# Side-chain substitutions in a minibinder against a Streptomyces DUF3152 protein

The target was a DUF3152 domain-containing protein from Streptomyces.

Target sequence: MKIATPDTVDRICGAAGLHTRGEVNCNLGDQVIVNLKRRLTGSPQFPGSLHEYRALIINHEVGHRIGHGHEGCPGPGRPAPAMMQQMDGLHGCEANAWPYDEKVVHLQGPGVP

Starting binder sequence: MTPNEQLRELMKVVDEAQEKAIKKIAKSANPNDSAVDIPEEITDRLDVAKAAGLGGVDPKAQRSKRASVN

Predicted structure:
Amino acid sequence: MKIATPDTVDRICGAAGLHTRGEVNCNLGDQVIVNLKRRLTGSPQFPGSLHEYRALIINHEVGHRIGHGHEGCPGPGRPAPAMMQQMDGLHGCEANAWPYDEKVVHLQGPGVP
Amino acid sequence: MTPNEQLRELMKVVDEAQEKAIKKIAKSANPNDSAVDIPEEITDRLDVAKAAGLGGVDPKAQRSKRASVN
Repeated sequence: MKIATPDTVDRICGAAGLHTRGEVNCNLGDQVIVNLKRRLTGSPQFPGSLHEYRALIINHEVGHRIGHGHEGCPGPGRPAPAMMQQMDGLHGCEANAWPYDEKVVHLQGPGVP
Repeated sequence: MTPNEQLRELMKVVDEAQEKAIKKIAKSANPNDSAVDIPEEITDRLDVAKAAGLGGVDPKAQRSKRASVN
């Protein structure tokens, strides 16, 4: 894992063929490159708190490390799975950073490419 | 301990390590064009979260490069 300034994220991720535009993190398969601007300010695409945004980034990375792929919204009004790319849109789900609910039920959705 | 409680504890460790890295960036020769590594012992905890019962599909699955939209 690296923390990097936005232009440095674009340079590192760009060398791997990823276009980050100074606005997003990237995952190189062996590590995540965390955009300092996102870490400090959250994302305009994520309606949750800064604390929840930071939690989502790490919980999503843990999900990848333990073999989970990306997921979609399981239905309107449902909590978004931690493996959903929520910055691409919530698709009627509520923003959520955590893989389990208060009853320890795994919050999952349909697998997506 | 529940899986979310384990993740909250991991988040505290990662957040502290990220804050130390941010302070290093702020004190660097180029604070506007920098990167700082998070220590390997911290990133290894992300791999051990599987042992905490978070459930995995395939522990030997090969990771691929991807843009994060988060």

All structures and outcomes here were computed predictions, and none was checked at the bench.

## The first helix and the C-terminal loop

The first mutant, p.Asn4Phe + p.Leu10Phe + p.Arg63Ala, underperformed the starting design in silico and was dropped. In the binder's first helix, Asn4 had rested against target Trp98 and Tyr100 and hydrogen-bonded to the Tyr100 backbone. Phenylalanine, whose side chain cannot make that bond, lay against target Asp101 and Glu102 instead. Binder position 10 only grazed the target with either residue, while Ala63 in the C-terminal loop gave up arginine's packing on target Gly29 and Arg65. Either loss could have mattered, but the substitutions were not separated.

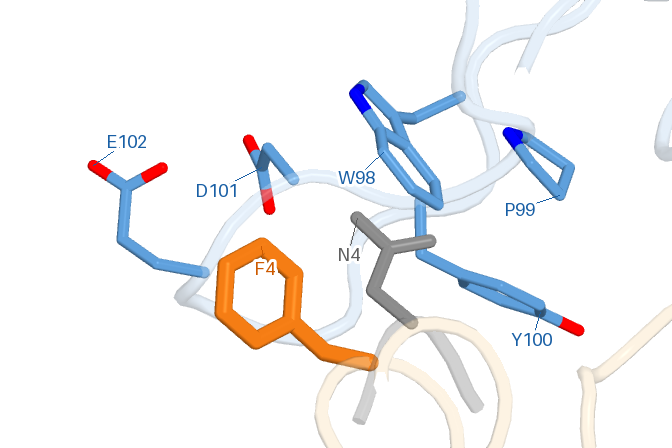
The p.Asn4Phe site, with the old side chain in gray, the new one in orange and target Trp98 through Glu102 in blue. The close-ups each come from a single predicted structure, whose polar contacts are dashed; the description keeps to bonds found in a majority of the models.

With p.Leu7Val + p.Met11Ile + p.Asp37Glu, the binder performed about as well as the start, which remained the running best. In the first helix, Val7 kept target Trp98 and Pro99 and exchanged Val62 for Tyr100, while Ile11 kept target Ala55 and Ile58 but lost Arg54. Glu37, in the binder's first strand, still lay against target Lys2, though without the salt bridge. The helix face stayed hydrophobic, which may explain the tolerance.

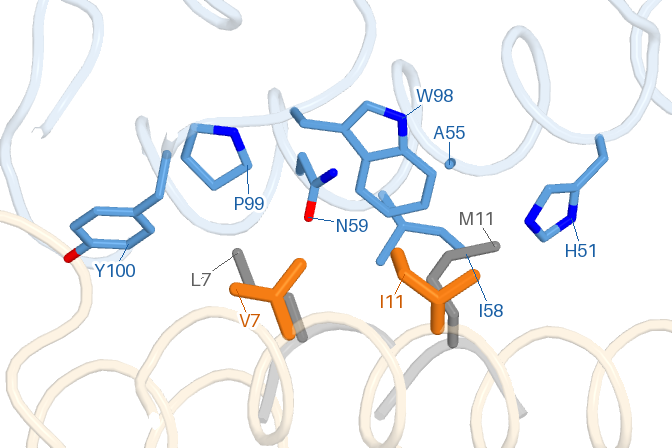
The p.Met11Ile and p.Leu7Val sites, with target residues including Ala55, Ile58, Trp98 and Pro99.

The loop mutant p.Gly56Gln + p.Lys65Tyr + p.Ala67Gly also came out level and was not kept. Binder Gln56 lost glycine's glancing contacts. Where Lys65 had leaned on target Leu28, the tyrosine met target Asn27, His64 and His70, and binder positions 65 and 67 formed main-chain hydrogen bonds with target Gly29 and Asn27, respectively. The backbone bond from binder Val57 to target Ile66 disappeared, so the loop may simply have traded one attachment for another.

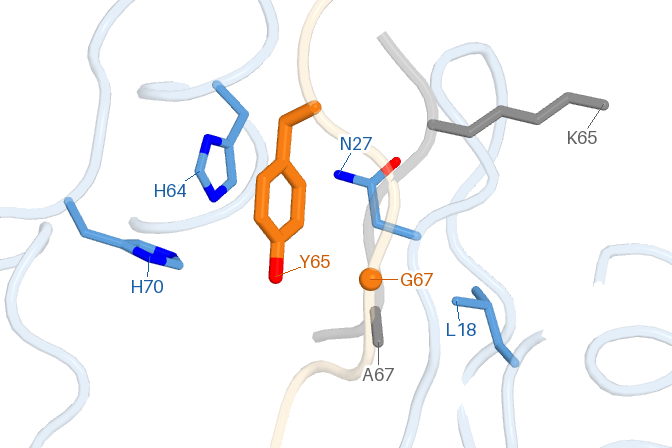
The p.Lys65Tyr and p.Ala67Gly sites near target Leu18, Asn27, His64 and His70, with the old binder overlaid on the new pose.

## The helices facing target Trp98 to Tyr100

The single substitution p.Lys50Trp outperformed the starting design in silico and became the running best. Lys50, in the binder's second helix, had packed only against target Ile66. Tryptophan kept that contact and added target Asn59, Val62, Gly63, His68, Met83, Pro99 and Tyr100. It also hydrogen-bonded to target His106 and, through its backbone, to Tyr100.

The likely explanation was that a broad, rigid indole filled a largely nonpolar pocket that a slender, charged lysine could not. Binder Asn4 lost its hold on target Trp98 and Tyr100, bonding to the Asp101 backbone instead, yet the design still gained overall.

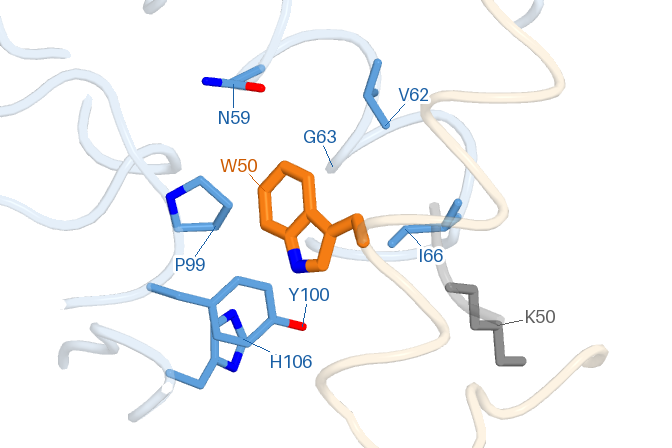
The p.Lys50Trp site among target Asn59, Val62, Gly63, Ile66, Pro99, Tyr100 and His106, with the old binder superposed on the new pose.

On this Trp50 background, p.Arg8Glu made no appreciable difference and was set aside. Both arginine and glutamate at this first-helix position lay against target Trp98. Since reversing the charge was tolerated, the contact probably depended little on the charged tip.

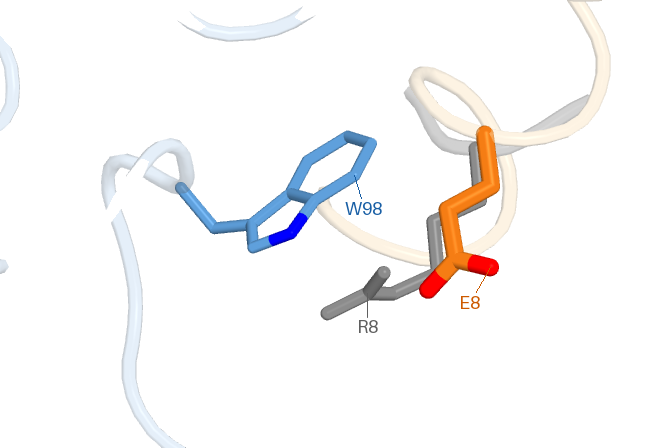
The p.Arg8Glu substitution beside target Trp98.

## The binder's loops

The mutant p.Asp33Glu matched the running best without replacing it. In the loop before the binder's first strand, Asp33 had made hydrogen bonds to target Thr5 and Thr8 and a salt bridge to Arg11. The longer glutamate lost these and sat near the like charge of target Asp7. That looked unfavorable, and the contacts did not explain the unchanged outcome.

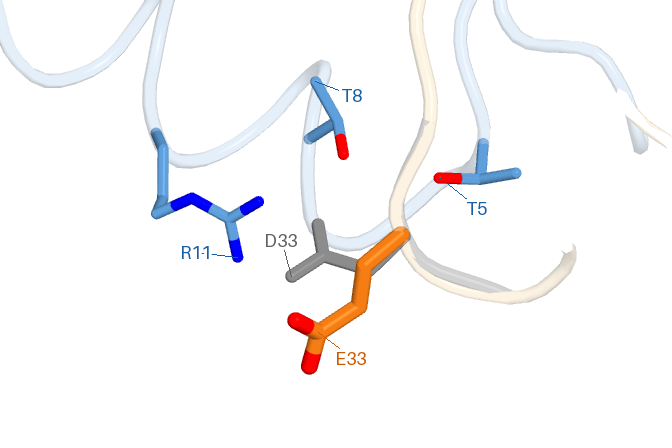
The p.Asp33Glu substitution with target Thr5, Thr8 and Arg11.

Next, p.Asp33Gln + p.Ala61Asn + p.Arg66Val likewise performed on a par with the running best. Binder Gln33 had no lasting contact, and Asn61 only brushed target Ile66 and Gly67, as alanine had. Binder Arg66 had hydrogen-bonded to target His70 and Gln85, whereas valine found no stable partner. The polar links from these two loops therefore seemed dispensable, perhaps because water competes well for such bonds.

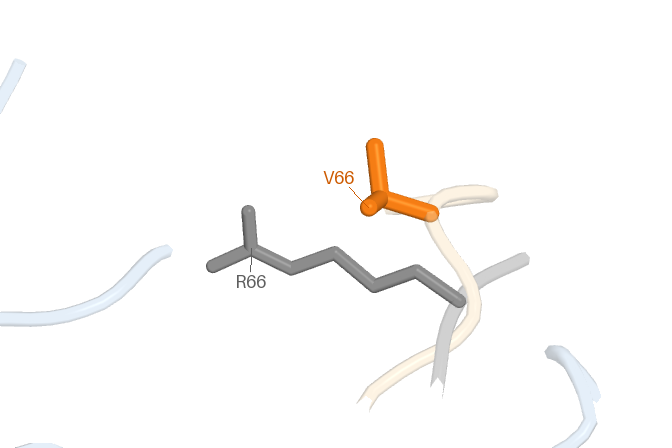
The p.Arg66Val site, with the old binder overlaid on the new pose and no target residue near enough to draw.

Introducing p.Ala67Met left performance essentially unchanged. Alanine in the binder's C-terminal loop had touched target Leu18, and methionine lay on Leu28 instead. Binder Ser64 and Arg66 gained main-chain bonds to target Arg65 and Gly29, while binder Trp50 lost its bond to target His106. Exchanging one leucine neighbor for another apparently brought no net benefit.

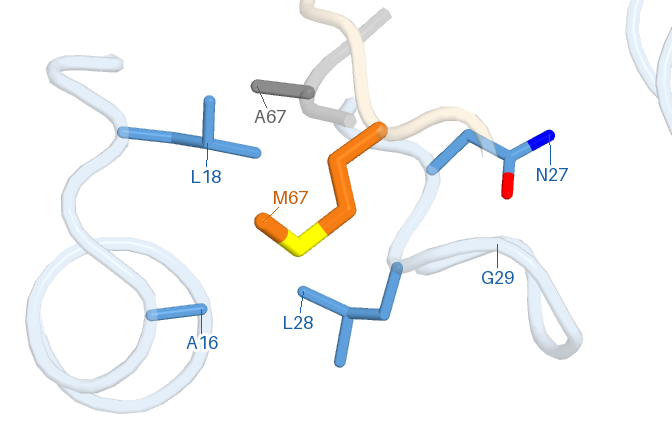
The p.Ala67Met site near target Ala16, Leu18 and Leu28, with the old binder placed on the new pose.

The outcome for p.Arg66His was again a tie. Histidine gave up arginine's bonds to target His70 and Gln85, settled against target His64 and paired its backbone with that of Gly29. Such pairing needs no particular side chain, which may have helped the loop accommodate the change.

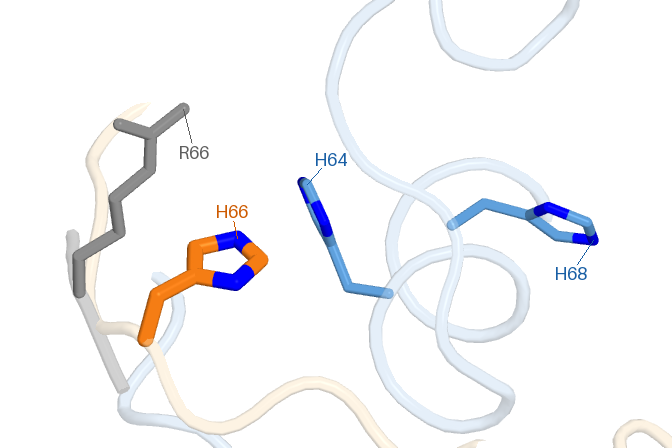
The p.Arg66His site with target His64 and His68, the old binder superposed on the new pose.

## The first helix, the loops and the C-terminal strand

The combination p.Met11Val + p.Ser34Gln + p.Val69Glu underperformed the running best in silico. Binder Val11 retained methionine's partners, target Ala55, Ile58 and Trp98, and binder Gln34 retained the backbone bonds to target Thr5 and Thr8. In the binder's C-terminal strand, Val69 had packed against target Val24 and Met87; glutamate kept Val24, lost Met87 and formed a salt bridge with target Arg21. Placing a charge on a partly nonpolar surface could have been costly, as could valine's small size and poor helix propensity at position 11. Neither was tested alone.

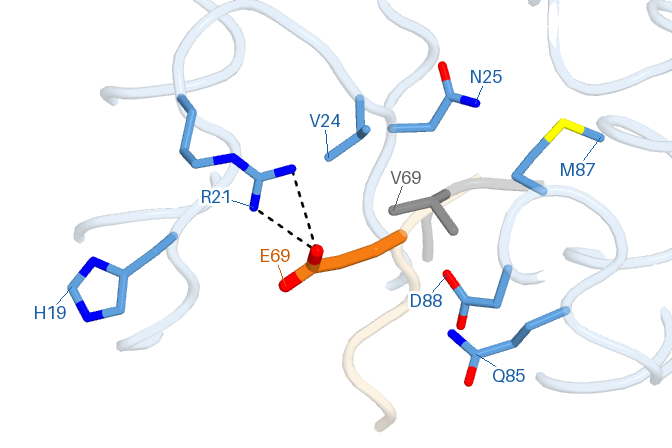
The p.Val69Glu substitution amid target residues including Arg21, Val24, Gln85 and Met87.

The mutant p.Leu7Tyr + p.Gln18Leu + p.Ser34Met held even with the running best. Binder Leu7 had contacted target Pro99 and Tyr100, whereas tyrosine lay against Asn59, Trp98 and Pro99 and hydrogen-bonded to Asn59. Binder Leu18 lost glutamine's bond to target Arg39 but stayed against Arg39 and Ile3 and added Met1, possibly compensating with nonpolar packing. Binder position 34 again kept its backbone bonds despite a different side chain.

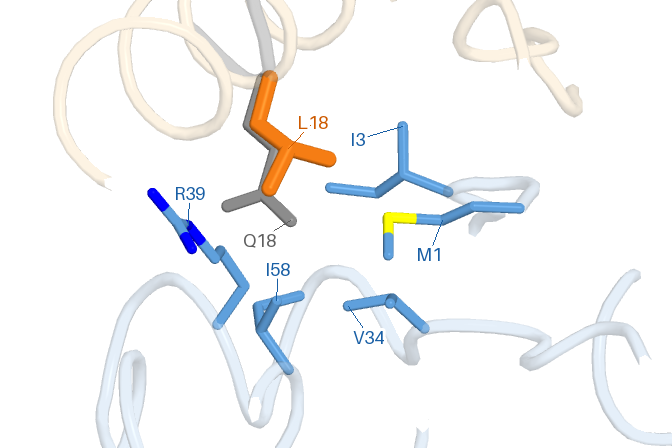
The p.Gln18Leu substitution with target Met1, Ile3, Val34, Arg39 and Ile58.

No real change followed from p.Arg66Ile. The isoleucine merely skimmed target Asn27 and Gly29, and the bonds to target His70 and Gln85 were gone. Together with valine and histidine, it suggested that this loop position did not need arginine.

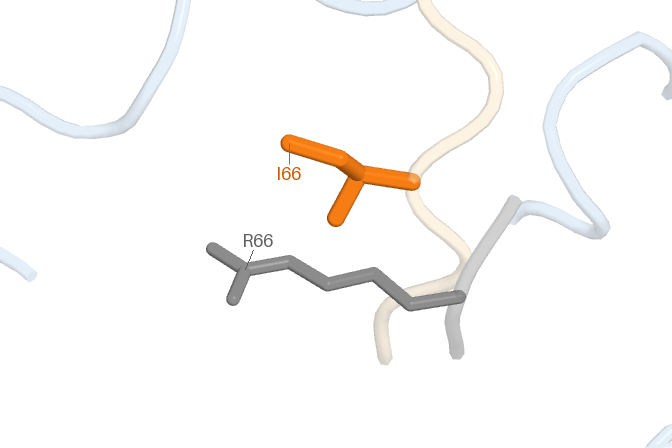
The p.Arg66Ile site, with the old binder laid over the new pose and no target residue within drawing range.

Trimming a first-helix side chain with p.Asp15Ala also gave a comparable design, and the Trp50 mutant stayed the running best. Aspartate had formed salt bridges with target Arg39 and Arg54, while alanine hardly reached Arg39. Alanine's preference for helices may have offset the loss, or the bridges may have contributed little.

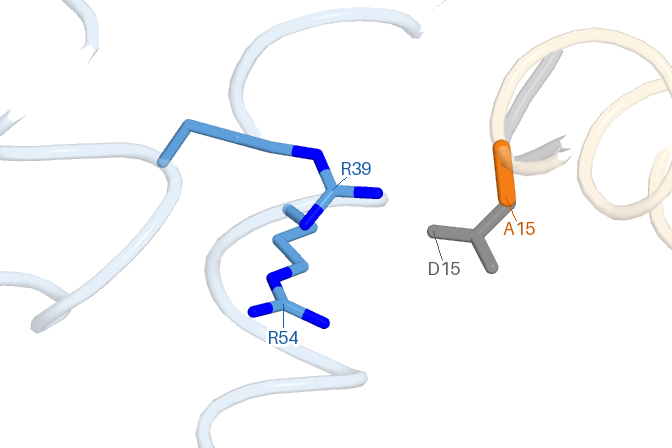
The p.Asp15Ala substitution opposite target Arg39 and Arg54.

## Both helices and the C-terminal loop

The mutant p.Arg8Glu + p.Lys12Pro + p.Ala67Lys outperformed the running best in silico, and all three substitutions were carried forward. Binder Glu8 lay on target Trp98, as it had when it was neutral alone. Binder position 12 had no persistent target contact before or after, and proline usually strains a helix, so any benefit there was unexplained.

In the loop, binder Lys67 kept alanine's contact with target Leu18 and extended to Ala16 and Leu28. Its methylene chain plausibly spanned this nonpolar patch with the amine left in solvent, whereas methionine had packed only on Leu28. Still, no mutant isolated Lys67, so the gain belonged to the combination.

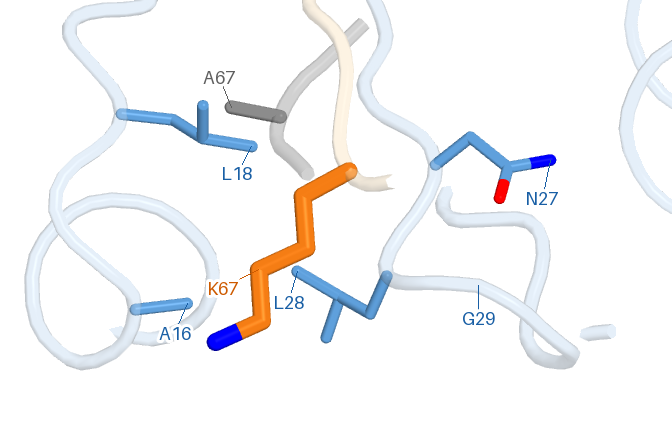
The p.Ala67Lys site near target Ala16, Leu18 and Leu28, with the old binder overlaid on the new pose.

Against the new running best, p.Glu41Ser was neutral and was not retained. Neither side chain at this second-helix position engaged the target consistently, which fitted the lack of effect.

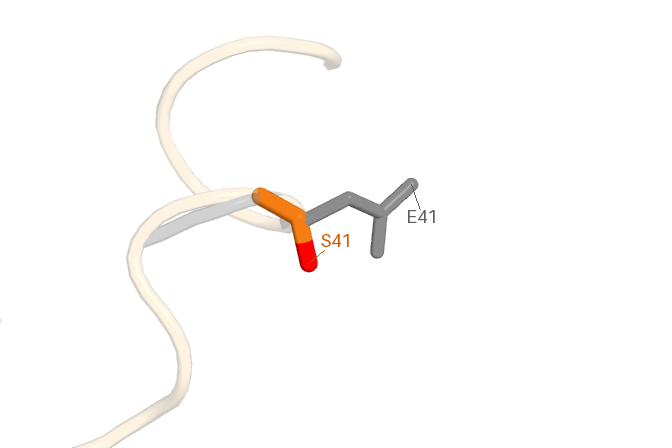
The p.Glu41Ser site, with no target residue close enough to appear.

With p.Asn4Phe + p.Lys65Thr + p.Arg66Tyr, the design underperformed the running best in silico. Binder Phe4 spread over target Trp98, Tyr100, Asp101 and Glu102 but lost asparagine's bond to the Tyr100 backbone. Binder Thr65, like lysine, only grazed target Gly29, and Tyr66 kept the main-chain bond to Gly29 while adding packing on target His64. Binder Gly53, Gln62 and Asn70 also lost hydrogen bonds. Having appeared in both this and an earlier underperforming mutant, Phe4 was the natural suspect, though it was never tested alone.

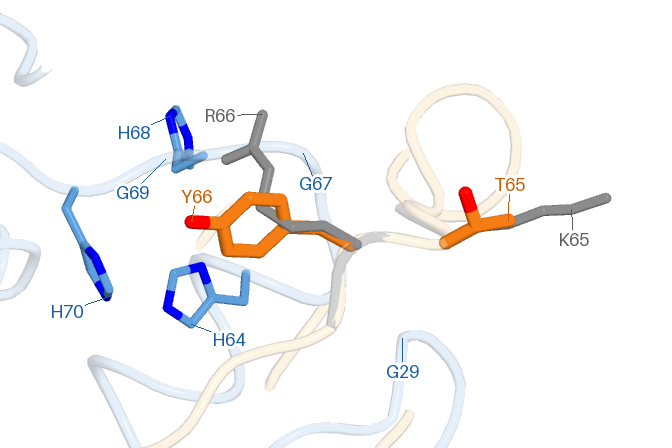
The p.Arg66Tyr and p.Lys65Thr sites, with target residues including Gly29, His64 and His70.

The combination p.Glu8Ala + p.Gln18Glu + p.Asp44Glu roughly equaled the running best. Even alanine at binder position 8 touched target Trp98. Binder Glu18 turned a hydrogen bond with target Arg39 into a salt bridge, while Glu44 in the second helix lost aspartate's bridge to target Arg65. These changes may have cancelled, or each may have been minor.

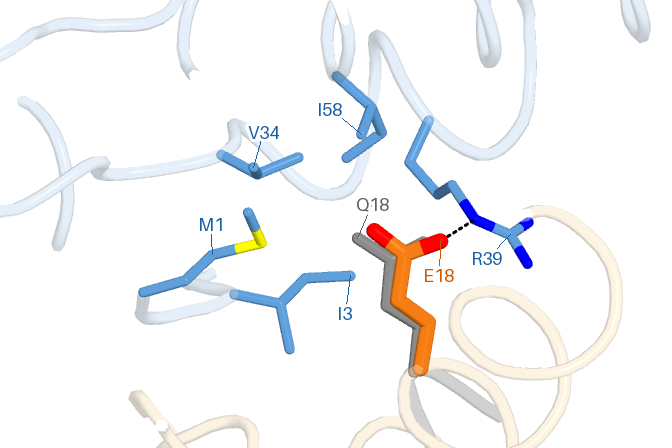
The p.Gln18Glu substitution with target Arg39 and nearby Met1, Ile3, Val34 and Ile58.

The substitution p.Gln6Arg performed much like the running best and was not adopted. Neither residue at this first-helix position held a contact with the target. Binder Trp50 gained target Met83 while losing its packing on His106 and its bond to the Asn59 backbone, with no evident consequence.

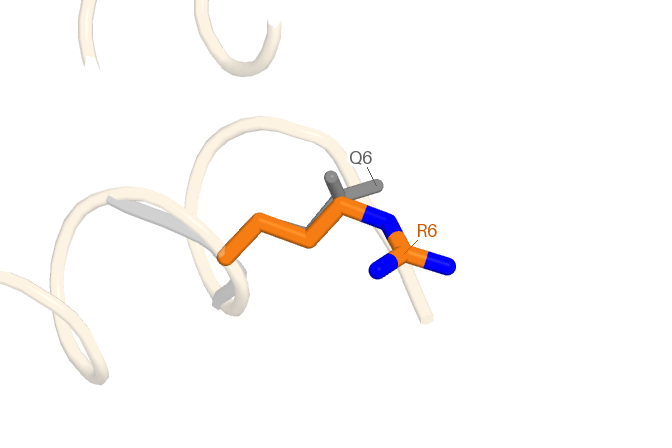
The p.Gln6Arg site, with no target residue near enough to show.

## The interface as a whole

The best design carried p.Arg8Glu + p.Lys12Pro + p.Lys50Trp + p.Ala67Lys. It outperformed the start in silico by a large margin, and its interface was predicted with confidence.

Final binder sequence: MTPNEQLEELMPVVDEAQEKAIKKIAKSANPNDSAVDIPEEITDRLDVAWAAGLGGVDPKAQRSKRKSVN

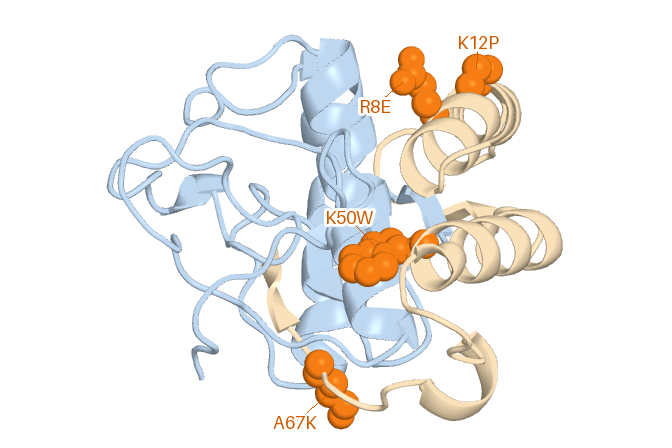
The whole final complex, with the target in pale blue, the binder in pale orange and side chains that differ from the start as orange spheres.

The predictions most clearly favored tryptophan at binder position 50, in the pocket lined by target Asn59, Val62, Gly63, Ile66, Pro99 and Tyr100. It was the only substitution that improved the design on its own. They also favored Lys67 across target Ala16, Leu18 and Leu28, although that was seen only together with binder Glu8 and Pro12.

Around these sites, the favored design laid hydrophobic binder residues 7, 11, 14 and 22 along target Trp98, Pro99, Ile58 and Leu36. Binder residues 34, 36 and 38 paired through their backbones with the target's N-terminal segment, and residues 66, 68 and 70 did so with target Gly29, Asn27 and Asn25. Acidic side chains faced target Arg39 and Arg65, but individual salt bridges could be lost without a predicted penalty, and binder positions 8, 33 and 66 accepted varied chemistry.

The substitutions to avoid were less certain, because every underperforming mutant carried several. On that evidence, the predictions favored a small hydrogen-bonding residue over phenylalanine at binder position 4, methionine or isoleucine over valine at 11, and a nonpolar residue over glutamate at 69.